# Changing a minibinder against an N-acetyltransferase domain-containing protein

The target is an N-acetyltransferase domain-containing protein.

Target sequence: MDIQYKKLTVKELDTFIDMRIKQLREEGAQEEINLKPGLRDYYERHMANGTFVSWLAVDGNKIVGTSGISFVEKPPYFACPSGKMGLLSSMFTENEYRRLGIAKKLLANVVNEAKIYGCGTVQITASNMGVLLYTDFGFKKNNNFMQYKL

Starting binder: SKAEEYYQELKALFEEFEAADKDEYEEKHDAYHEKFSEAFDYFDLGLVEDKEDEKKFEKQLLVAAEWGQDIIEKIEKANGLYDYEN

Here is the predicted structure of the unmutated complex.
Amino acid sequence: MDIQYKKLTVKELDTFIDMRIKQLREEGAQEEINLKPGLRDYYERHMANGTFVSWLAVDGNKIVGTSGISFVEKPPYFACPSGKMGLLSSMFTENEYRRLGIAKKLLANVVNEAKIYGCGTVQITASNMGVLLYTDFGFKKNNNFMQYKL
Amino acid sequence: SKAEEYYQELKALFEEFEAADKDEYEEKHDAYHEKFSEAFDYFDLGLVEDKEDEKKFEKQLLVAAEWGQDIIEKIEKANGLYDYEN
Repeated sequence: MDIQYKKLTVKELDTFIDMRIKQLREEGAQEEINLKPGLRDYYERHMANGTFVSWLAVDGNKIVGTSGISFVEKPPYFACPSGKMGLLSSMFTENEYRRLGIAKKLLANVVNEAKIYGCGTVQITASNMGVLLYTDFGFKKNNNFMQYKL
Repeated sequence: SKAEEYYQELKALFEEFEAADKDEYEEKHDAYHEKFSEAFDYFDLGLVEDKEDEKKFEKQLLVAAEWGQDIIEKIEKANGLYDYEN
């Protein structure tokens, strides 16, 4: 098994969107909304202007793992003077390819993209399975996160 | 097993941190994190061959991850650091 890592381009975008939806369904999403048009619009715009980057894990011609990072801007503050932050998404590895260190390599690649962009921080809402990966990488929990649904 | 040895070493290092003085915090945290990374790599590279042992080790690592997060939080409180935008 020879896993290669490459950046997402428009050539892989249809497959990437399918895998994003697959991940969301596996995580319990049940809504009947068709996300594909909105995802395509989002990725096309943000890949073109450099505010979304994805690294893929590939076995031959098959995409077996994904990652994603979106760059957003907030008012600067002392812990993040640039005001730039990365939001992780689409961290997914096919079941048959788990326990091969793939997610760790993908995470390292997208965090490096955040460094290049000038981000002061990278964030994710971790699943239970992702907690080990992010803790090992050096993420710290934010116990003050609060959410109000509209 | 090697998985059990990792867990017991992490528990011991966490207890050493709990007993440490503030001037030892960084050294003890570094030692803990290095061991956690070794244990996580052992798990994440599929080196635990028995499925039941792997499930047990995953649960042990989740406990150890919480200990690691407790260490980070205690160090931040000791240093008075803020990483929020307020």

All structures and binding outcomes here are computer predictions, not measurements.

## F43L + E73M

Binder Phe43, in helix 2, rests against target Arg99 and Leu132, while binder Glu73, in helix 3, has no lasting target contact. I only have budget for mutants that improve binding. Does F43L + E73M qualify?

Prediction: It qualifies; computed binding goes up, and this mutant becomes the parent sequence. Leu43 keeps only the Arg99 contact, and Met73 grazes target Asn143. These contacts do not explain the gain.

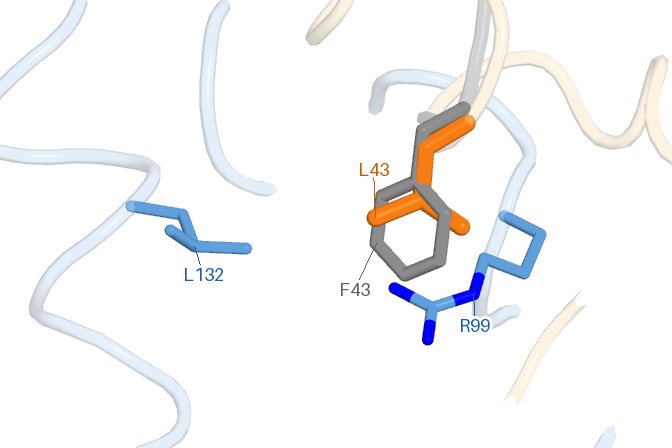
F43L, with the old side chain gray, the new one orange, and target Arg99 and Leu132 blue. Throughout, dashed lines are the polar contacts of just the one model drawn; the discussion ignores those that don't recur across predictions.

## M73Q + E85D

Binder Met73 grazes target Asn143. The binder's loop residue Glu85 forms a salt bridge with target Lys74 and touches target Tyr77. Would binding be better or worse after M73Q + E85D?

Prediction: Neither, it should be similar, so the parent sequence stays. Gln73 remains peripheral, and Asp85 keeps both partners, suggesting that a shorter acid suffices.

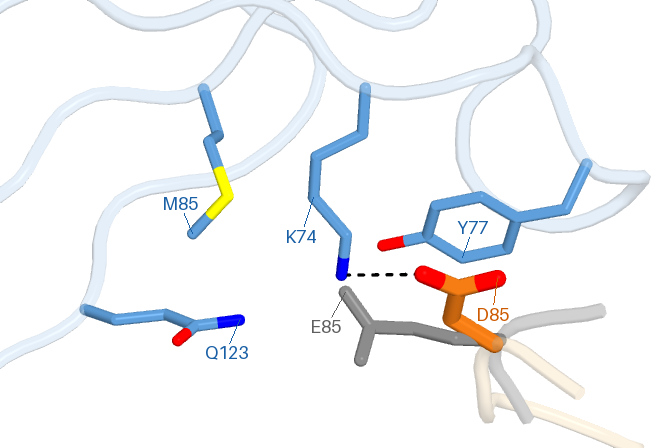
E85D beside target Lys74 and Tyr77.

## F36L + L61K

Binder Phe36, in helix 2, lies against target Thr135 and Asp136, and binder Leu61, in helix 3, against target Leu132. Is the interaction likely to be reinforced by F36L + L61K?

Prediction: No, likely severely undermined, and the changes are dropped. No reliable bound arrangement emerges. Losing a ring and placing a charge beside a hydrophobic residue could each be responsible.

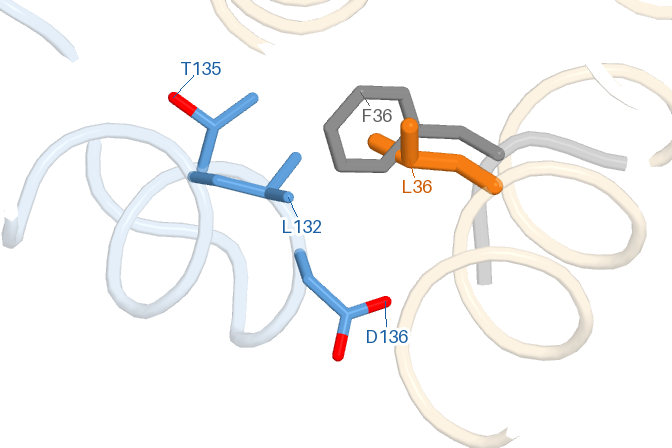
F36L beside target Leu132, Thr135 and Asp136.

## L43F + D83Y

Binder Leu43 contacts target Arg99, and the binder's loop residue Asp83 brushes target Tyr77, Ala79 and Lys140. Would L43F + D83Y tighten or loosen the grip?

Prediction: Loosen it, in the model, so the parent sequence stands. Phe43 regains target Leu132 and Tyr83 settles against Ala79, but binder Gln69 loses its packing against Lys140. Either ring might shift the fit.

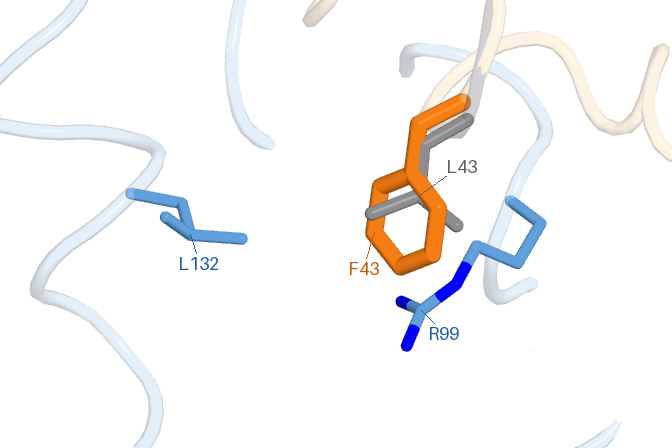
L43F beside target Arg99 and Leu132.

## L45F + D83R

Binder Leu45, in helix 2, skims the target loop of Arg99, Leu100 and Gly101, while binder Asp83 brushes target Ala79 and nearby residues. If only improved binding earns a place, does L45F + D83R qualify?

Prediction: It doesn't; expected binding goes down. Phe45 presses against Leu100 and Gly101, and Arg83 against Ala79. However, binder Asp44 and Gly46 lose backbone hydrogen bonds to that loop, and binder Glu85 loses its salt bridge. The added bulk may push the backbones apart.

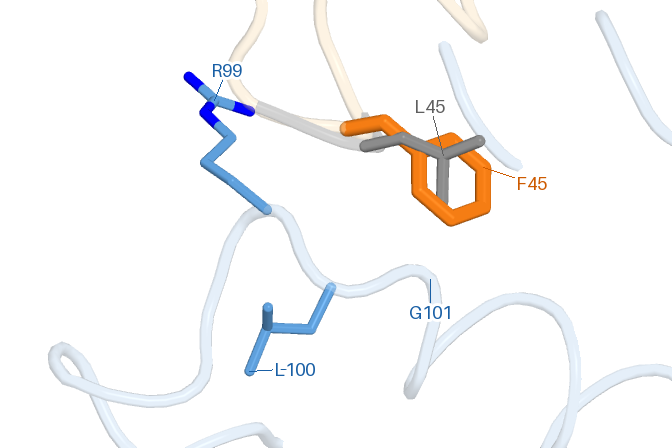
L45F beside target Arg99, Leu100 and Gly101.

## F40M + L61Q

Binder Phe40, in helix 2, covers Leu132, Leu133 and Asp136 on a target helix, where binder Leu61 also meets Leu132. Would the binder bind better or worse after F40M + L61Q?

Prediction: Worse, as modelled, and neither change is kept. Both new residues reach Leu132, but Met40 misses Leu133, and binder Leu62 parts from target Val131. A slimmer side chain and a polar one probably cover this hydrophobic patch less well.

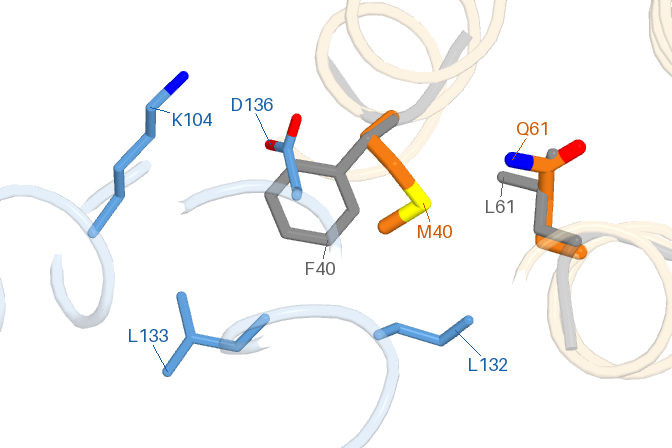
F40M + L61Q beside target Leu132, Leu133 and Asp136.

## F36D + E85N

Binder Phe36 sits against target Thr135 and Asp136, while binder Glu85 engages target Lys74 and Tyr77. Is F36D + E85N likely to reinforce the interaction?

Prediction: No, it is expected to undermine it greatly, and the mutant is discarded. Asp36 puts a negative charge near Asp136, from which binder His33 disengages. Asn85 gives up the salt bridge for faint contacts. Repulsion and lost packing are plausible causes.

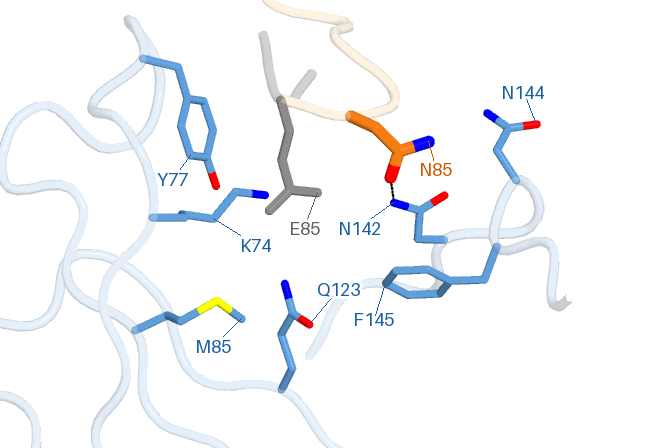
E85N with target Lys74, Tyr77, Asn142, Asn144 and Phe145.

## L43I + I72Y

Binder Leu43 touches target Arg99, and binder Ile72, in helix 3, touches target Lys140. Would L43I + I72Y tighten or loosen the hold on the target?

Prediction: Neither, likely, so the parent sequence is retained. Each replacement keeps its partner, which may explain the tolerance, although binder Glu76 separates from Lys140 and binder Gln69 loses its hydrogen bond to target Thr135.

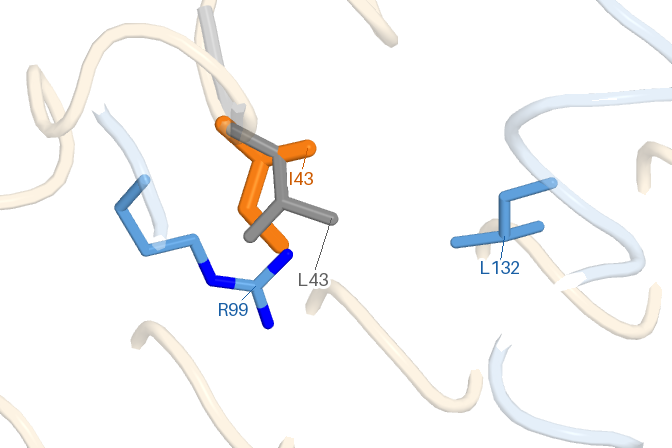
L43I beside target Arg99 and Leu132.

## S37Q + I71L

Binder Ser37, in helix 2, hydrogen-bonds to target Asp136. Binder Ile71, in helix 3, makes no persistent target contact. My budget covers only gains in binding. Does S37Q + I71L qualify?

Prediction: It qualifies; modelled binding rises, making this the parent sequence. Gln37 lies against Asp136 and bonds to its backbone, while Leu71 stays off the interface. Binder Asp70 gains a salt bridge to target Lys141, and binder Met73 settles onto target Lys141 and Asn143, though binder Glu85 loses its salt bridge. Glutamine's reach may help, as may a subtle repacking around Leu71.

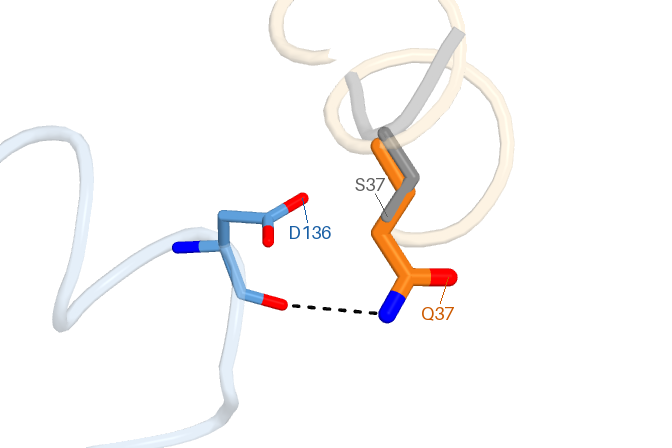
S37Q beside target Asp136.

## L43Q + D44Y

Binder Leu43 leans on target Arg99, and its helix 2 neighbour Asp44 makes backbone hydrogen bonds with target Leu100 and Gly101. Would binding be better or worse after L43Q + D44Y?

Prediction: Far worse, as computed, so both changes are dropped. Gln43 loses contact, and Tyr44 trades those bonds for contacts with target Gly101, Ala103 and Lys104. Binder Gly46 and Glu58 also lose their bonds to Arg99, suggesting a disturbed fit along this loop.

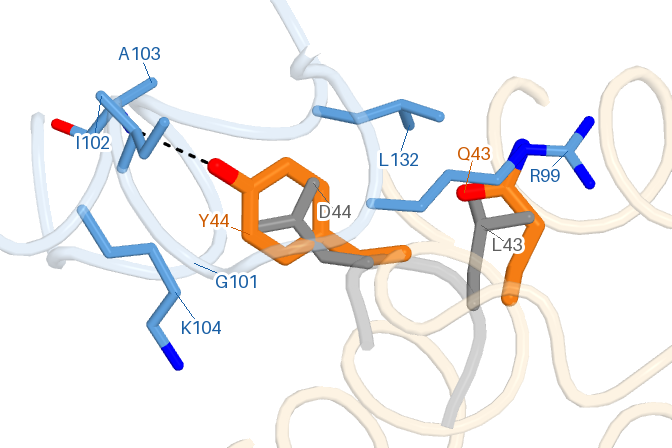
L43Q + D44Y with target Arg99, Gly101, Ala103 and Lys104.

## Q37N + E85V

Binder Gln37 rests on target Asp136. Binder Glu85 bonds through its backbone to target Lys74 and touches target Tyr77. Is the interaction likely to be reinforced by Q37N + E85V?

Prediction: No, likely undermined; the parent sequence stays. Asn37 hydrogen-bonds to Asp136 without the packing, Val85 only brushes Tyr77, and binder Asp70 and Met73 lose their newly gained contacts. The shorter side chains may lack the necessary reach.

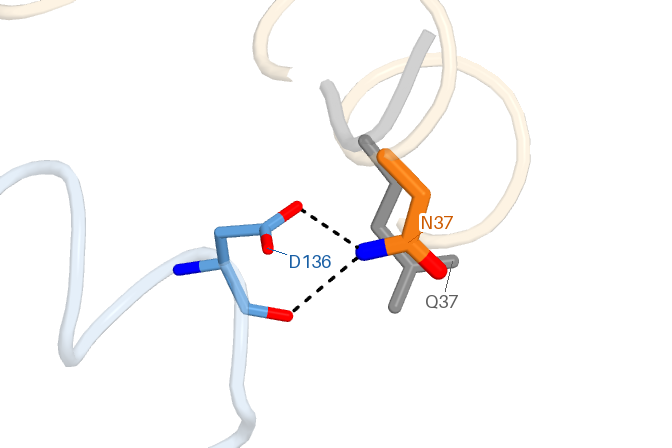
Q37N beside target Asp136.

## E76S + N86Q

Binder Glu76, in helix 3, forms a salt bridge with target Lys140, and the binder's terminal Asn86 hydrogen-bonds to target Gln123. Would E76S + N86Q tighten or loosen the grip?

Prediction: It is expected to loosen it, and is set aside. Ser76 offers Lys140 only a hydrogen bond, Gln86 moves to target Tyr77, and binder Asp70 loses its salt bridge. Weaker charge pairing and a displaced tail could both contribute.

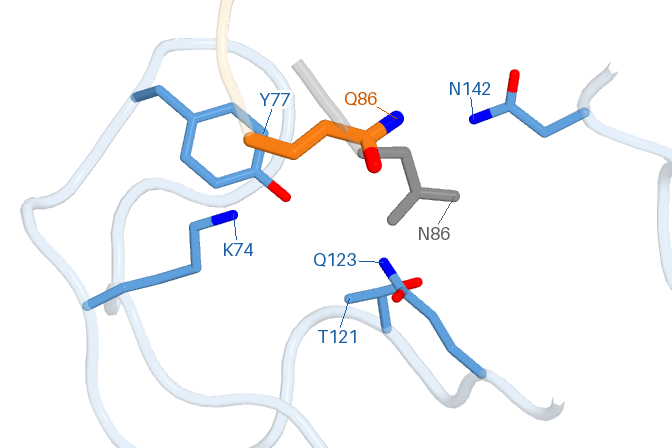
N86Q with target Tyr77 and Gln123.

## D44K + E58D

Binder Asp44 bonds to the backbone of target Leu100 and Gly101, while binder Glu58, in helix 3, forms a salt bridge with target Arg99. With funds only for stronger binders, does D44K + E58D qualify?

Prediction: It doesn't; computed binding falls sharply. The binder cannot be placed with confidence, so new contacts are unknown. Lys44 might be repelled by target Arg99 and Lys104, and Asp58 might fall short of its partner.

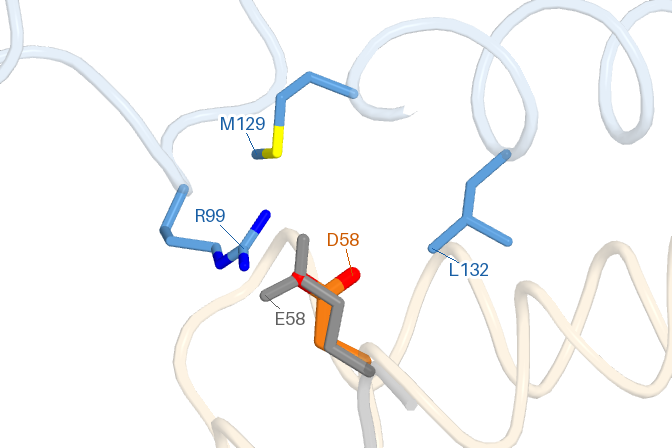
E58D overlaid on the parent's pose, with target Arg99, Met129 and Leu132.

## F40L + D70S

Binder Phe40 spans target Leu132, Leu133 and Asp136, and binder Asp70, in helix 3, pairs with target Lys141. Would the binder bind better or worse after F40L + D70S?

Prediction: Much worse, in the model, and the parent sequence remains. Leu40 misses Leu133 and Ser70 loses contact, although binder Glu66 takes over the salt bridge. Backbone bonds to target Arg99 and Gly101 also vanish. As with Met40, the missing ring may leave the patch poorly covered.

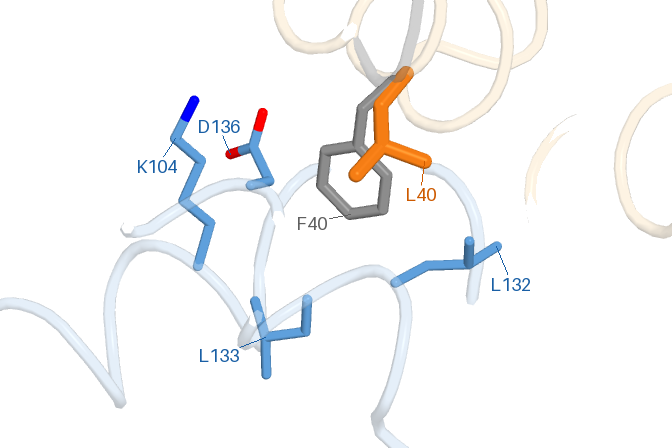
F40L beside target Leu132, Leu133 and Asp136.

## E58Q + D70R

Binder Glu58 and Asp70 form salt bridges with target Arg99 and Lys141, respectively. Is the interaction likely to be reinforced by E58Q + D70R?

Prediction: No, likely weakened, so neither change carries forward. Gln58 holds Arg99 by a hydrogen bond, and Arg70 finds no stable partner. These basic target residues probably favor acids opposite them.

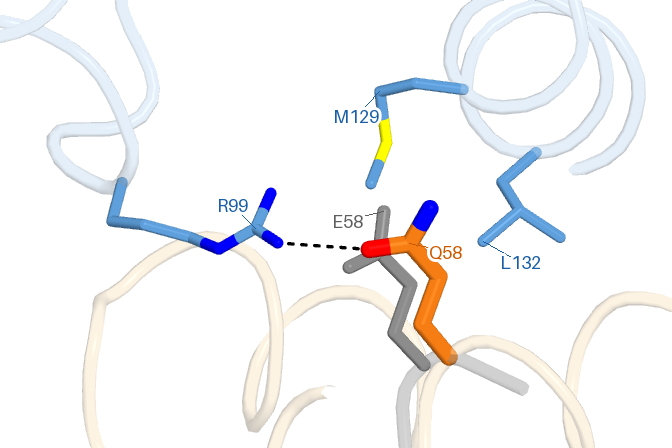
E58Q beside target Arg99, Met129 and Leu132.

## L43A + E54N

Binder Leu43 and Glu54 both lie against target Arg99, with Glu54 adding a salt bridge from helix 3. Would L43A + E54N tighten or loosen the grip?

Prediction: Loosen it, as modelled, leaving the parent sequence in place. Ala43 scarcely reaches Arg99, and Asn54 touches it without pairing charges. The arginine seems to benefit from both nonpolar cover and negative charge.

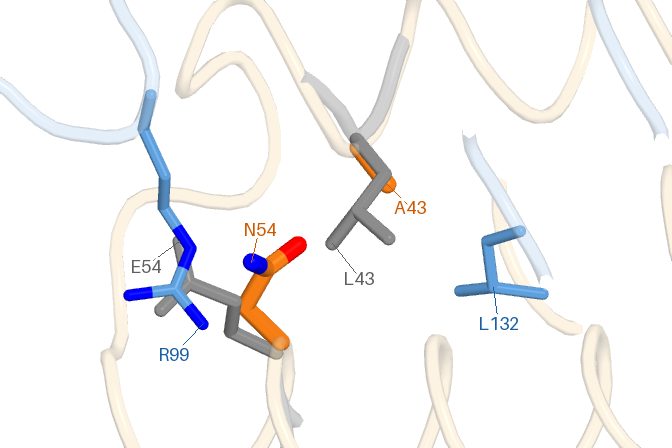
L43A + E54N with target Arg99 and Leu132.

## L43W + G46E

Binder Leu43 flanks target Arg99, whose backbone bonds to that of Gly46 in a binder loop. I can pay only for improved binding. Does L43W + G46E qualify?

Prediction: It doesn't; expected binding declines. Trp43 contacts target Arg99 and Leu132 and bonds to Arg99 through its backbone. Glu46 touches Arg99 without glycine's backbone bond, and binder Glu58 loses its salt bridge. Crowding, or the loss of glycine's flexibility, may outweigh the added contacts.

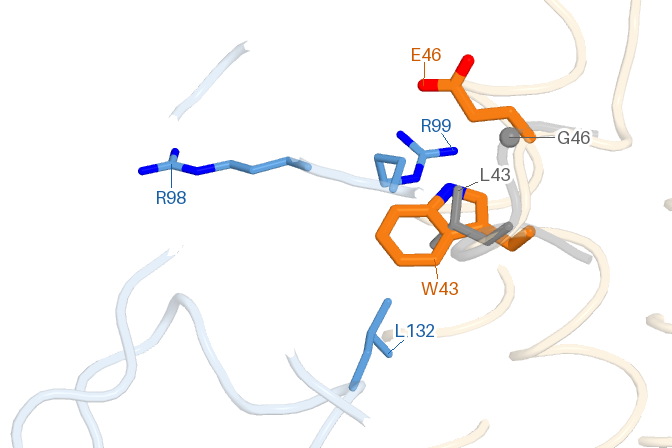
L43W + G46E with target Arg98, Arg99 and Leu132.

## F36W + L62R

Binder Phe36 meets target Thr135 and Asp136, and binder Leu62, in helix 3, covers target Val131 and Leu132. Would binding be better or worse after F36W + L62R?

Prediction: Far worse, as computed, and the mutant is dropped. Trp36 additionally reaches Leu132, while Arg62 leaves the hydrophobic patch to bond with the backbone of target Asn128. Binder Leu61 also loses Leu132. Extra bulk and charge probably disrupt this closely fitted region.

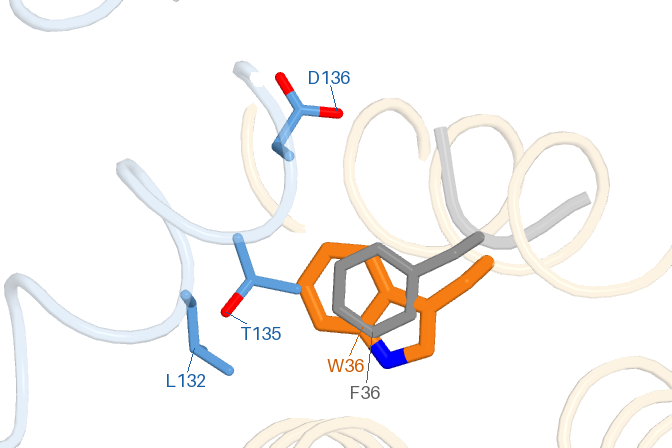
F36W beside target Leu132, Thr135 and Asp136.

## What does this target want from a binder?

The best design carries S37Q + F43L + I71L + E73M. It is predicted to bind far better than the start, with a confidently modelled interface.

Final binder: SKAEEYYQELKALFEEFEAADKDEYEEKHDAYHEKFQEAFDYLDLGLVEDKEDEKKFEKQLLVAAEWGQDLIMKIEKANGLYDYEN

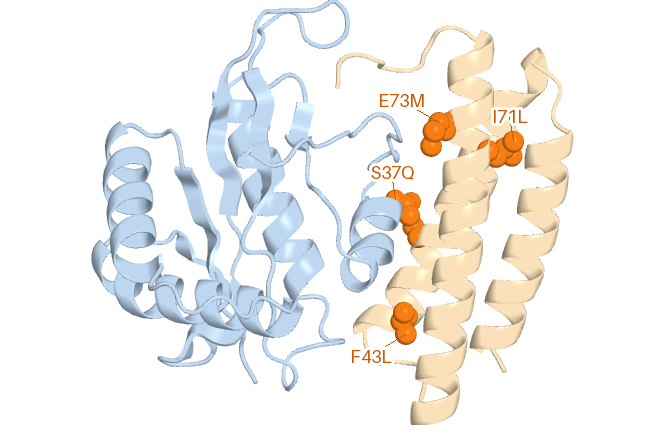
The final complex, with the target pale blue, the binder pale orange and the changed side chains as orange spheres.

Because changes come in pairs, preferences at single positions are inferences. Against the target helix spanning Val131 to Asp136, the predictions favor hydrophobic cover from binder Phe36, Phe40, Leu61 and Leu62, with the long polar Gln37 alongside.

Around target Arg99, they favor a medium aliphatic side chain at binder position 43, the acids Glu54 and Glu58, and intact backbone bonds from binder Asp44 and Gly46. Opposite target Lys140 and Lys141, they favor binder Glu76 and Asp70 for charge pairing, supported by hydrogen bonds from binder Gln69 and packing from binder Met73.

The predictions argue against resizing either phenylalanine, putting polar or charged residues on the hydrophobic patch, crowding the target's Arg99 loop, or removing the acids that face Arg99, Lys140 and Lys141.